The target is a PncC family amidohydrolase from Actinomycetes.

Target sequence: MVPKGAVALDPGRHGRGARRATHSAGSPEVARVLADGARERFGADVGVGITGVAGPGGGTEAKPVGYVCFCVTTADGRVIARDPRLPGGRTDIRERSTDVGMHLLLRAARGA

Starting nanobody, numbered sequentially along the chain: QVQLQESGGGLVQAGDSLRLSCAASGRTFSIKYTGWFRQAPGKEREFVAGIFWNIGSTHYADFVKGRFTISRDNVKNTVYLQMNSLKPEDTAVYYCAAMTRFDDLGNPEDYDYWGQGTQVTVSS

The two are predicted to dock like this:
Amino acid sequence: MVPKGAVALDPGRHGRGARRATHSAGSPEVARVLADGARERFGADVGVGITGVAGPGGGTEAKPVGYVCFCVTTADGRVIARDPRLPGGRTDIRERSTDVGMHLLLRAARGA
Amino acid sequence: QVQLQESGGGLVQAGDSLRLSCAASGRTFSIKYTGWFRQAPGKEREFVAGIFWNIGSTHYADFVKGRFTISRDNVKNTVYLQMNSLKPEDTAVYYCAAMTRFDDLGNPEDYDYWGQGTQVTVSS
Repeated sequence: MVPKGAVALDPGRHGRGARRATHSAGSPEVARVLADGARERFGADVGVGITGVAGPGGGTEAKPVGYVCFCVTTADGRVIARDPRLPGGRTDIRERSTDVGMHLLLRAARGA
Repeated sequence: QVQLQESGGGLVQAGDSLRLSCAASGRTFSIKYTGWFRQAPGKEREFVAGIFWNIGSTHYADFVKGRFTISRDNVKNTVYLQMNSLKPEDTAVYYCAAMTRFDDLGNPEDYDYWGQGTQVTVSS
């Protein structure tokens, strides 16, 4: 059996129509909420939430450009989190975020 | 670098409540997530509840949902586990643990620092 997965991205601080910057932007809590929401909305077994600071602006000392939170949640209760600092410019950070999210999705889907 | 000290364990009757405390000291700024695990004789250590250190969002194992509540005091660097409606099967050594690099929040092997444990015994 192959588990179904879903991914949700928060547009962060740079997208048109992005919500106001808050203490929750680019945080593990937001990533987890996104993961749970994606799983529920798509009826998936595994959800991945991604939120962070893609740049070129919007970073802080605590959450610099490239700081991206990931959270994977599964229907059976696993929660896996990551908050790396991803290198490069905005395009690199967004592309690397997708790569990390897919990797985490695959790992969670295999159960190990 | 991080020290964790549990307290509040003891012997109680089925249906009673207990509140466990976990005081963190040392480089507490490095903590990202804290959790409670338990281990009954002859069983593997299992996740009970966890909380994001800075944000306060919580996570519970299915078997304790609704009976236990995890919380924290930011000023005292202390995490609490309020255990209500205790059952004999809750008898175990309860451990506080801290994670300084995020990984699997329910996997004990991914936690960097551990307390020495506090015994909770629930008699029928």

All structures and binding effects here are model predictions, so experiments might show something different.

The first candidate mutates the binder from D to G at position 103, in CDR3. D103 forms a backbone hydrogen bond with target A81 and a salt bridge with target R82. The mutation is predicted to be beneficial, and this becomes the running best. G103 gives up the salt bridge but keeps the backbone bond, and its flexibility may help the loop settle along the target strand.

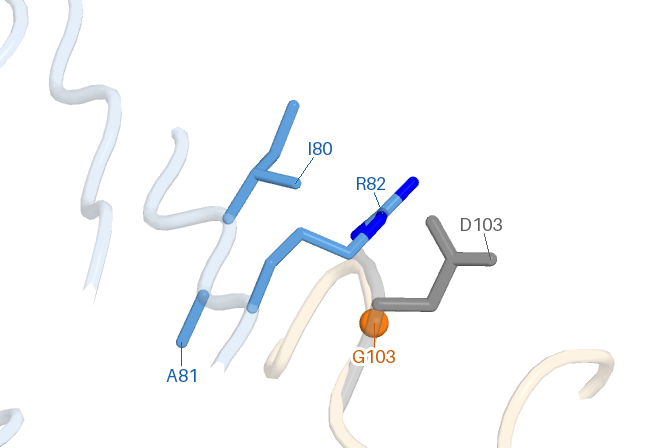
D to G at position 103, with the old side chain in gray, the new residue in orange and target I80, A81 and R82 in blue. Each close-up shows one of several predicted models, with close polar atoms joined by dashes; a bond that most other predictions lack is treated as absent in the text.

In CDR2, S to R at position 57 replaces a serine that rests against target E29. The model finds this candidate less likely to bind, and it is dropped. R57 still contacts E29 but lies near target R32, so both bulk and charge repulsion may count against it.

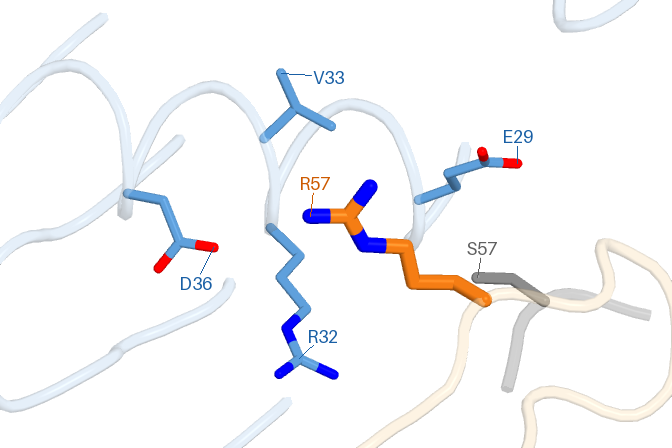
S to R at position 57, with target E29, R32, V33 and D36.

D to E at position 104 lengthens a CDR3 side chain that forms a salt bridge with target R78 and lies against target I80. The predicted effect is neutral, so the running best stands. Glutamate makes the same contacts, suggesting that either acid can reach.

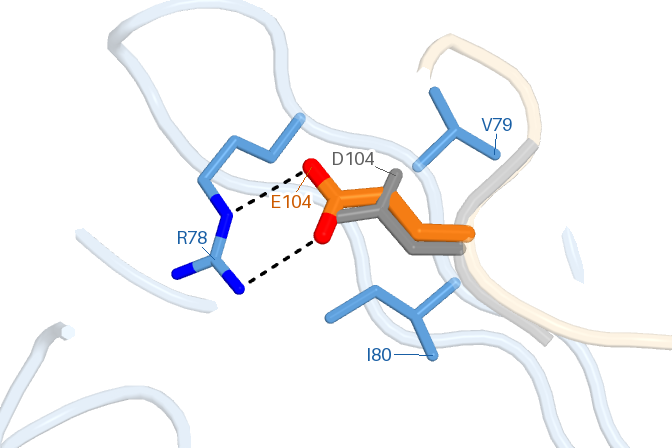
D to E at position 104, beside target R78, V79 and I80.

I to D at position 55 puts an acid in place of a hydrophobic CDR2 residue that contacts target P28 and E29. Predicted binding is about unchanged, and the mutation is not adopted. D55 only grazes target S27 and E29, which suggests that the isoleucine's packing contributes little.

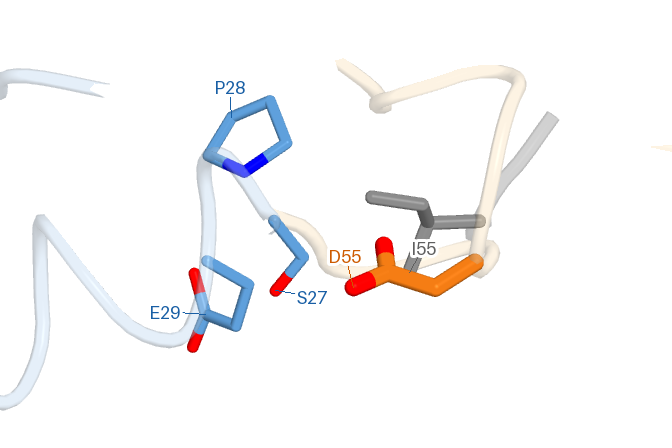
I to D at position 55, near target S27, P28 and E29.

S to G at position 57 removes the small side chain lying against target E29. This is predicted to boost binding, and G57 joins the running best. Hardly any contact with E29 remains, so the benefit may come from less crowding or a freer backbone.

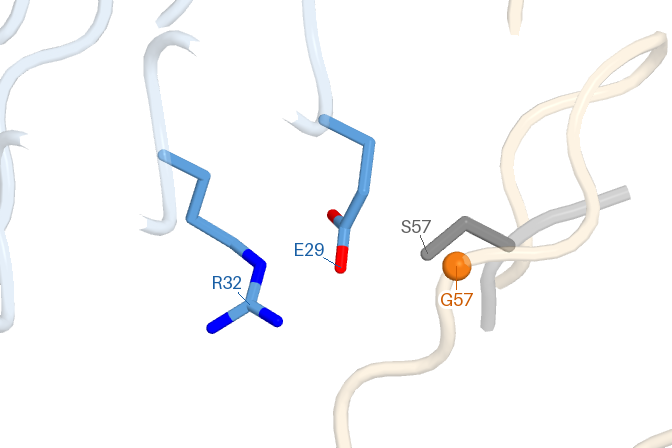
S to G at position 57, with target E29 and R32.

G to Y at position 103 adds an aromatic ring where glycine bonds through its backbone to target A81. The mutation is predicted to be strongly deleterious, and glycine stays. Y103 keeps the bond and leans on target R82, while binder L105 gains contact with A81. These added contacts do not explain the loss, though the loop may need glycine's freedom.

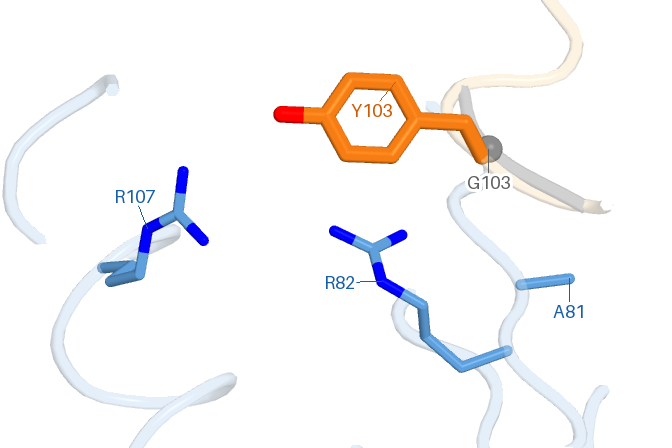
G to Y at position 103, with target A81, R82 and R107.

Further along CDR3, G to D at position 106 alters a residue that just brushes target V79. By the model, this candidate is far less likely to bind, and it is discarded. D106 makes only faint contact with target G77, R78 and V79, and binder D104 loses its salt bridge to R78. A second acid so close may push D104 out of place or reshape the loop.

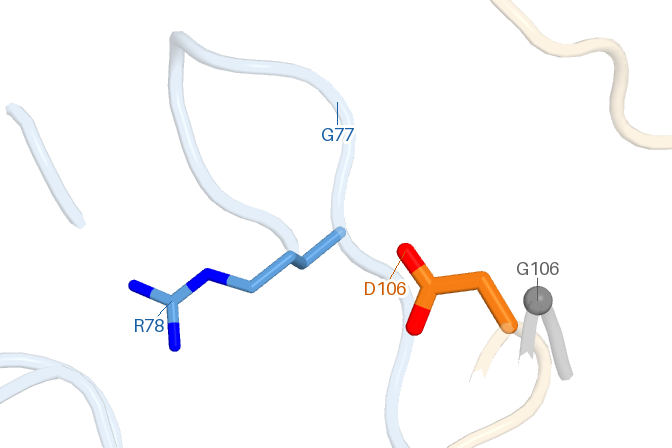
G to D at position 106, beside target G77 and R78.

G to K at position 57 places a long, positive side chain where glycine scarcely reaches target E29. It is predicted to diminish binding sharply, so G57 is retained. K57 does lie against the oppositely charged E29, but taken with arginine and serine, the result suggests that small size matters more here than charge pairing.

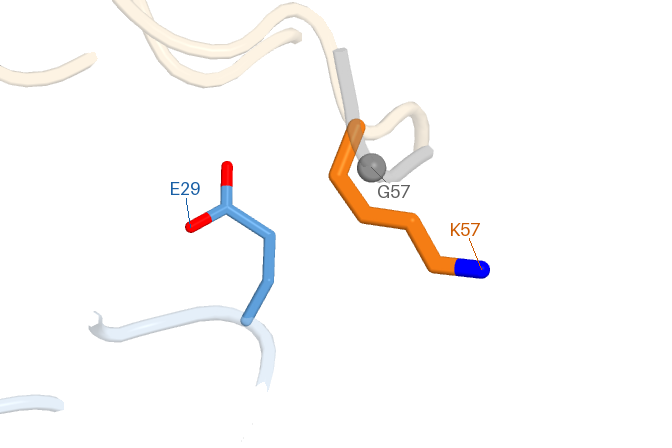
G to K at position 57, next to target E29.

L to H at position 105 changes a CDR3 residue that both sits against target V79 and shares a backbone hydrogen bond with it. The model predicts a strongly deleterious effect, and leucine stays. H105 preserves both contacts, so the likely cost is chemical: a polar ring is a poor partner for a hydrophobic valine.

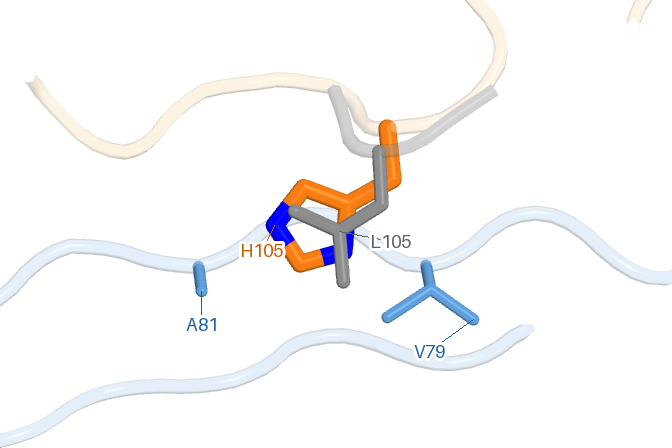
L to H at position 105, with target V79 and A81.

The next candidate combines I to D at position 55 with D to E at position 104. I55 contacts target P28 and E29, while D104 pairs with target R78 and touches I80. Together the mutations are predicted to boost binding, and both enter the running best.

D55 now hydrogen bonds to target S27 and the backbone of E29 while sitting against P28 and E29, an arrangement that suits an acid at the start of a helix. E104 keeps the old contacts and adds packing against R78, and binder N54 gains contact with P28. Each mutation alone is predicted to be neutral in the earlier design with S57, so the gain may depend on their combination or on G57.

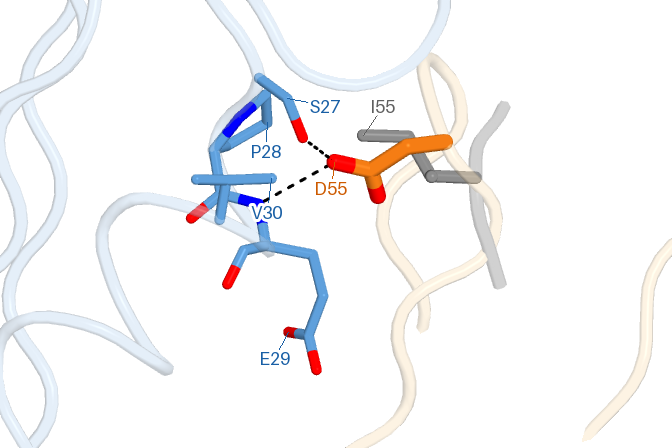
I to D at position 55, with target S27, P28, E29 and V30.

G to Y at position 103 is now tried in this background, where glycine still bonds to the backbone of target A81. Predicted binding again falls steeply, and the running best is unchanged. Y103 keeps the backbone bond, but binder D55 loses contact with target P28. The repeat supports the inference that this position accommodates bulk poorly.

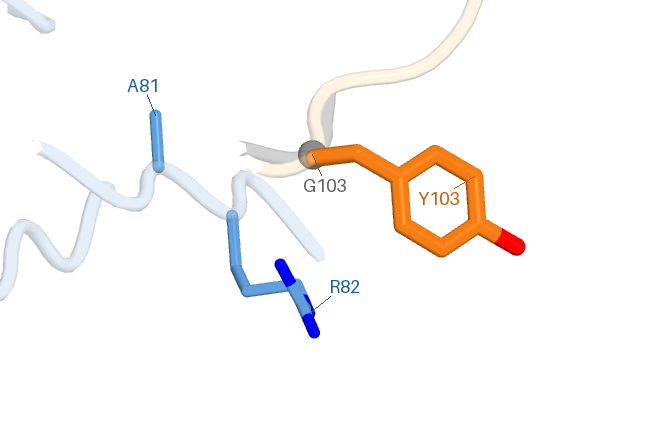
G to Y at position 103, beside target A81 and R82.

Another candidate pairs F to K at position 52, in CDR2, with F to Y at position 102, in CDR3. F52 lies against target P28 and E29, and F102 against target P28, A81, R82 and D83. The pair is predicted to be highly deleterious and is dropped. The model cannot place this binder reliably, so its contacts are unknown. Adding charge and polarity may spoil the hydrophobic packing around P28, but neither mutation can be singled out.

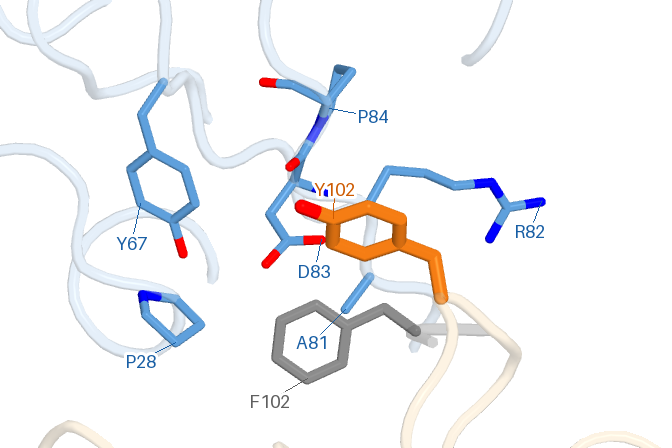
F to Y at position 102, with the candidate laid onto the earlier design's pose, among target P28, Y67, A81, R82, D83 and P84.

N to V at position 54, in CDR2, comes together with F to W at position 102. Both old residues touch target P28, and F102 also spans target A81 to D83. This candidate is much less likely to bind, by the model, and is set aside.

V54 contacts target P28 and K63, while W102 gains a hydrogen bond to D83 but leaves P28. Binder F52 loses contact with target E29, and binder D55 loses its P28 contact and its bond to the E29 backbone. A looser hold on the helix is a plausible cause, and either mutation could be responsible.

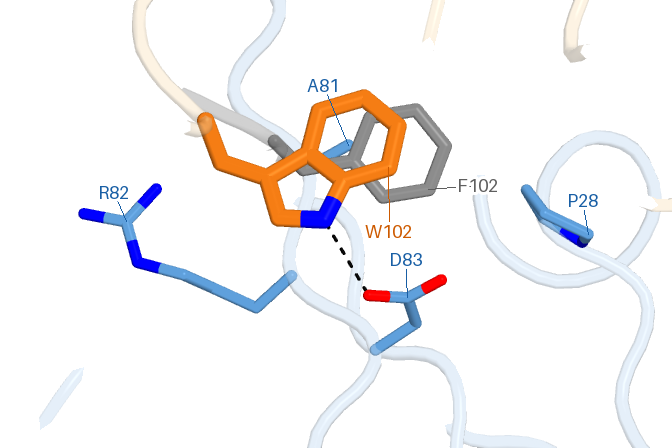
F to W at position 102, with target P28, A81, R82 and D83.

Within CDR2, N to S at position 54 is combined with H to L at position 59. N54 rests on target P28, while H59 hydrogen bonds to target E29 and R32 and lies against the latter. The prediction is beneficial, and both mutations pass into the running best. S54 only skims P28, and L59 trades the polar contacts for packing against target V79. Better hydrophobic cover of V79 may explain the gain, although the two mutations are not tested separately.

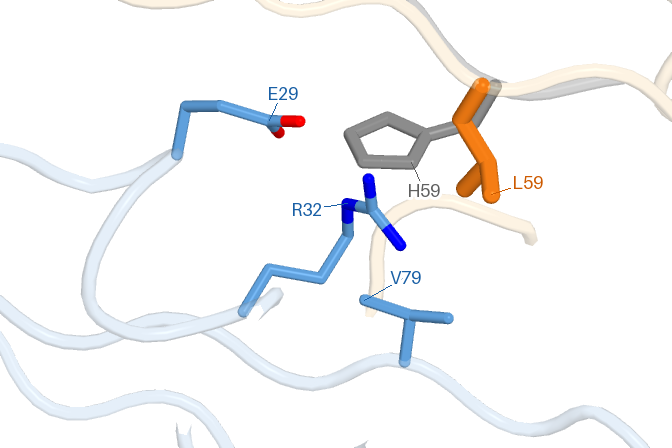
H to L at position 59, with target E29, R32 and V79.

L to I at position 105 moves the branch point of a residue that meets target V79 through both backbone and side chain. The mutation is predicted to be neutral, and L105 remains. I105 keeps both contacts, and binder L59 picks up one with target R32. Set beside histidine, this suggests that aliphatic character matters more than exact shape.

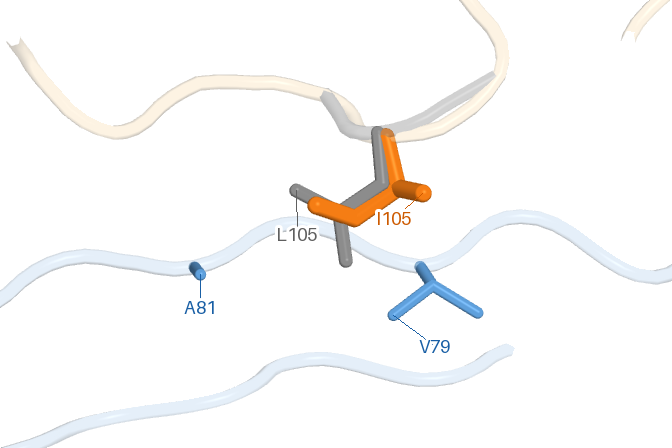
L to I at position 105, near target V79 and A81.

F to D at position 102 substitutes a small acid for the ring that contacts target P28, A81, R82 and D83. It is predicted to diminish binding greatly and is not kept. D102 forms a salt bridge with R82, and the pose shifts. Binder Y33 gains packing and hydrogen bonds with D83, but binder K32 no longer lies against it. Binder F52 also loses target E29, and binder D55 its bond to target S27. The ring probably seats the binder in a way that a salt bridge cannot.

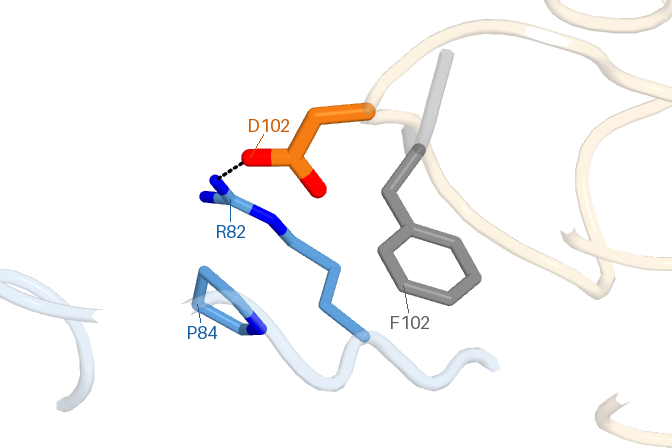
F to D at position 102, with the old binder laid onto the new pose, beside target R82 and P84.

The best design overall carries N to S at position 54, I to D at position 55, S to G at position 57, H to L at position 59, D to G at position 103 and D to E at position 104. By the model, it is far more likely to bind than the starting nanobody, and its interface is predicted with confidence.

Final sequence: QVQLQESGGGLVQAGDSLRLSCAASGRTFSIKYTGWFRQAPGKEREFVAGIFWSDGGTLYADFVKGRFTISRDNVKNTVYLQMNSLKPEDTAVYYCAAMTRFGELGNPEDYDYWGQGTQVTVSS

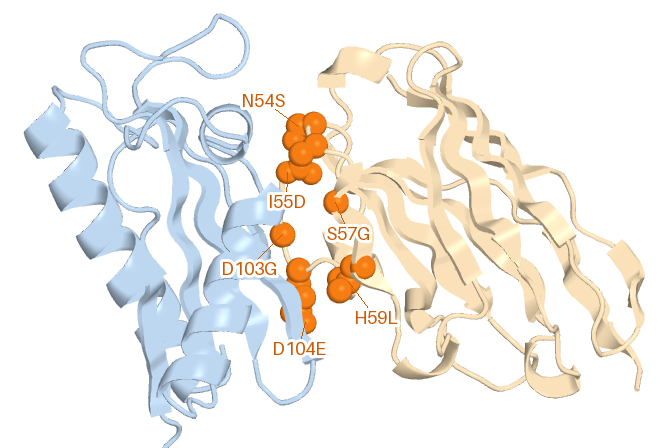
The whole final complex, with the target in pale blue, the binder in pale orange and the side chains that differ from the start as orange spheres.

Against this target, the predictions favor a binder whose CDR3 runs along the strand from R78 to R82, with backbone bonds from binder positions 103 and 105 to target A81 and V79. In that loop they favor phenylalanine at 102 to bridge the strand and target P28, glycine at 103, an acid at 104 for target R78, leucine or isoleucine at 105, and glycine over aspartate at 106. Binder K32, never varied, adds a salt bridge to target D83.

On the helix side, the favored CDR2 has F52 against target P28 and E29, D55 bonding at the start of the helix, and glycine at 57. The predicted gain with D55 appears only alongside E104, and that with L59, on target V79, only alongside S54. The predictions disfavor long positive side chains at binder position 57, bulk at 103, a polar ring at 105 and disruption of the aromatic packing around target P28, even when the mutation brings an extra contact.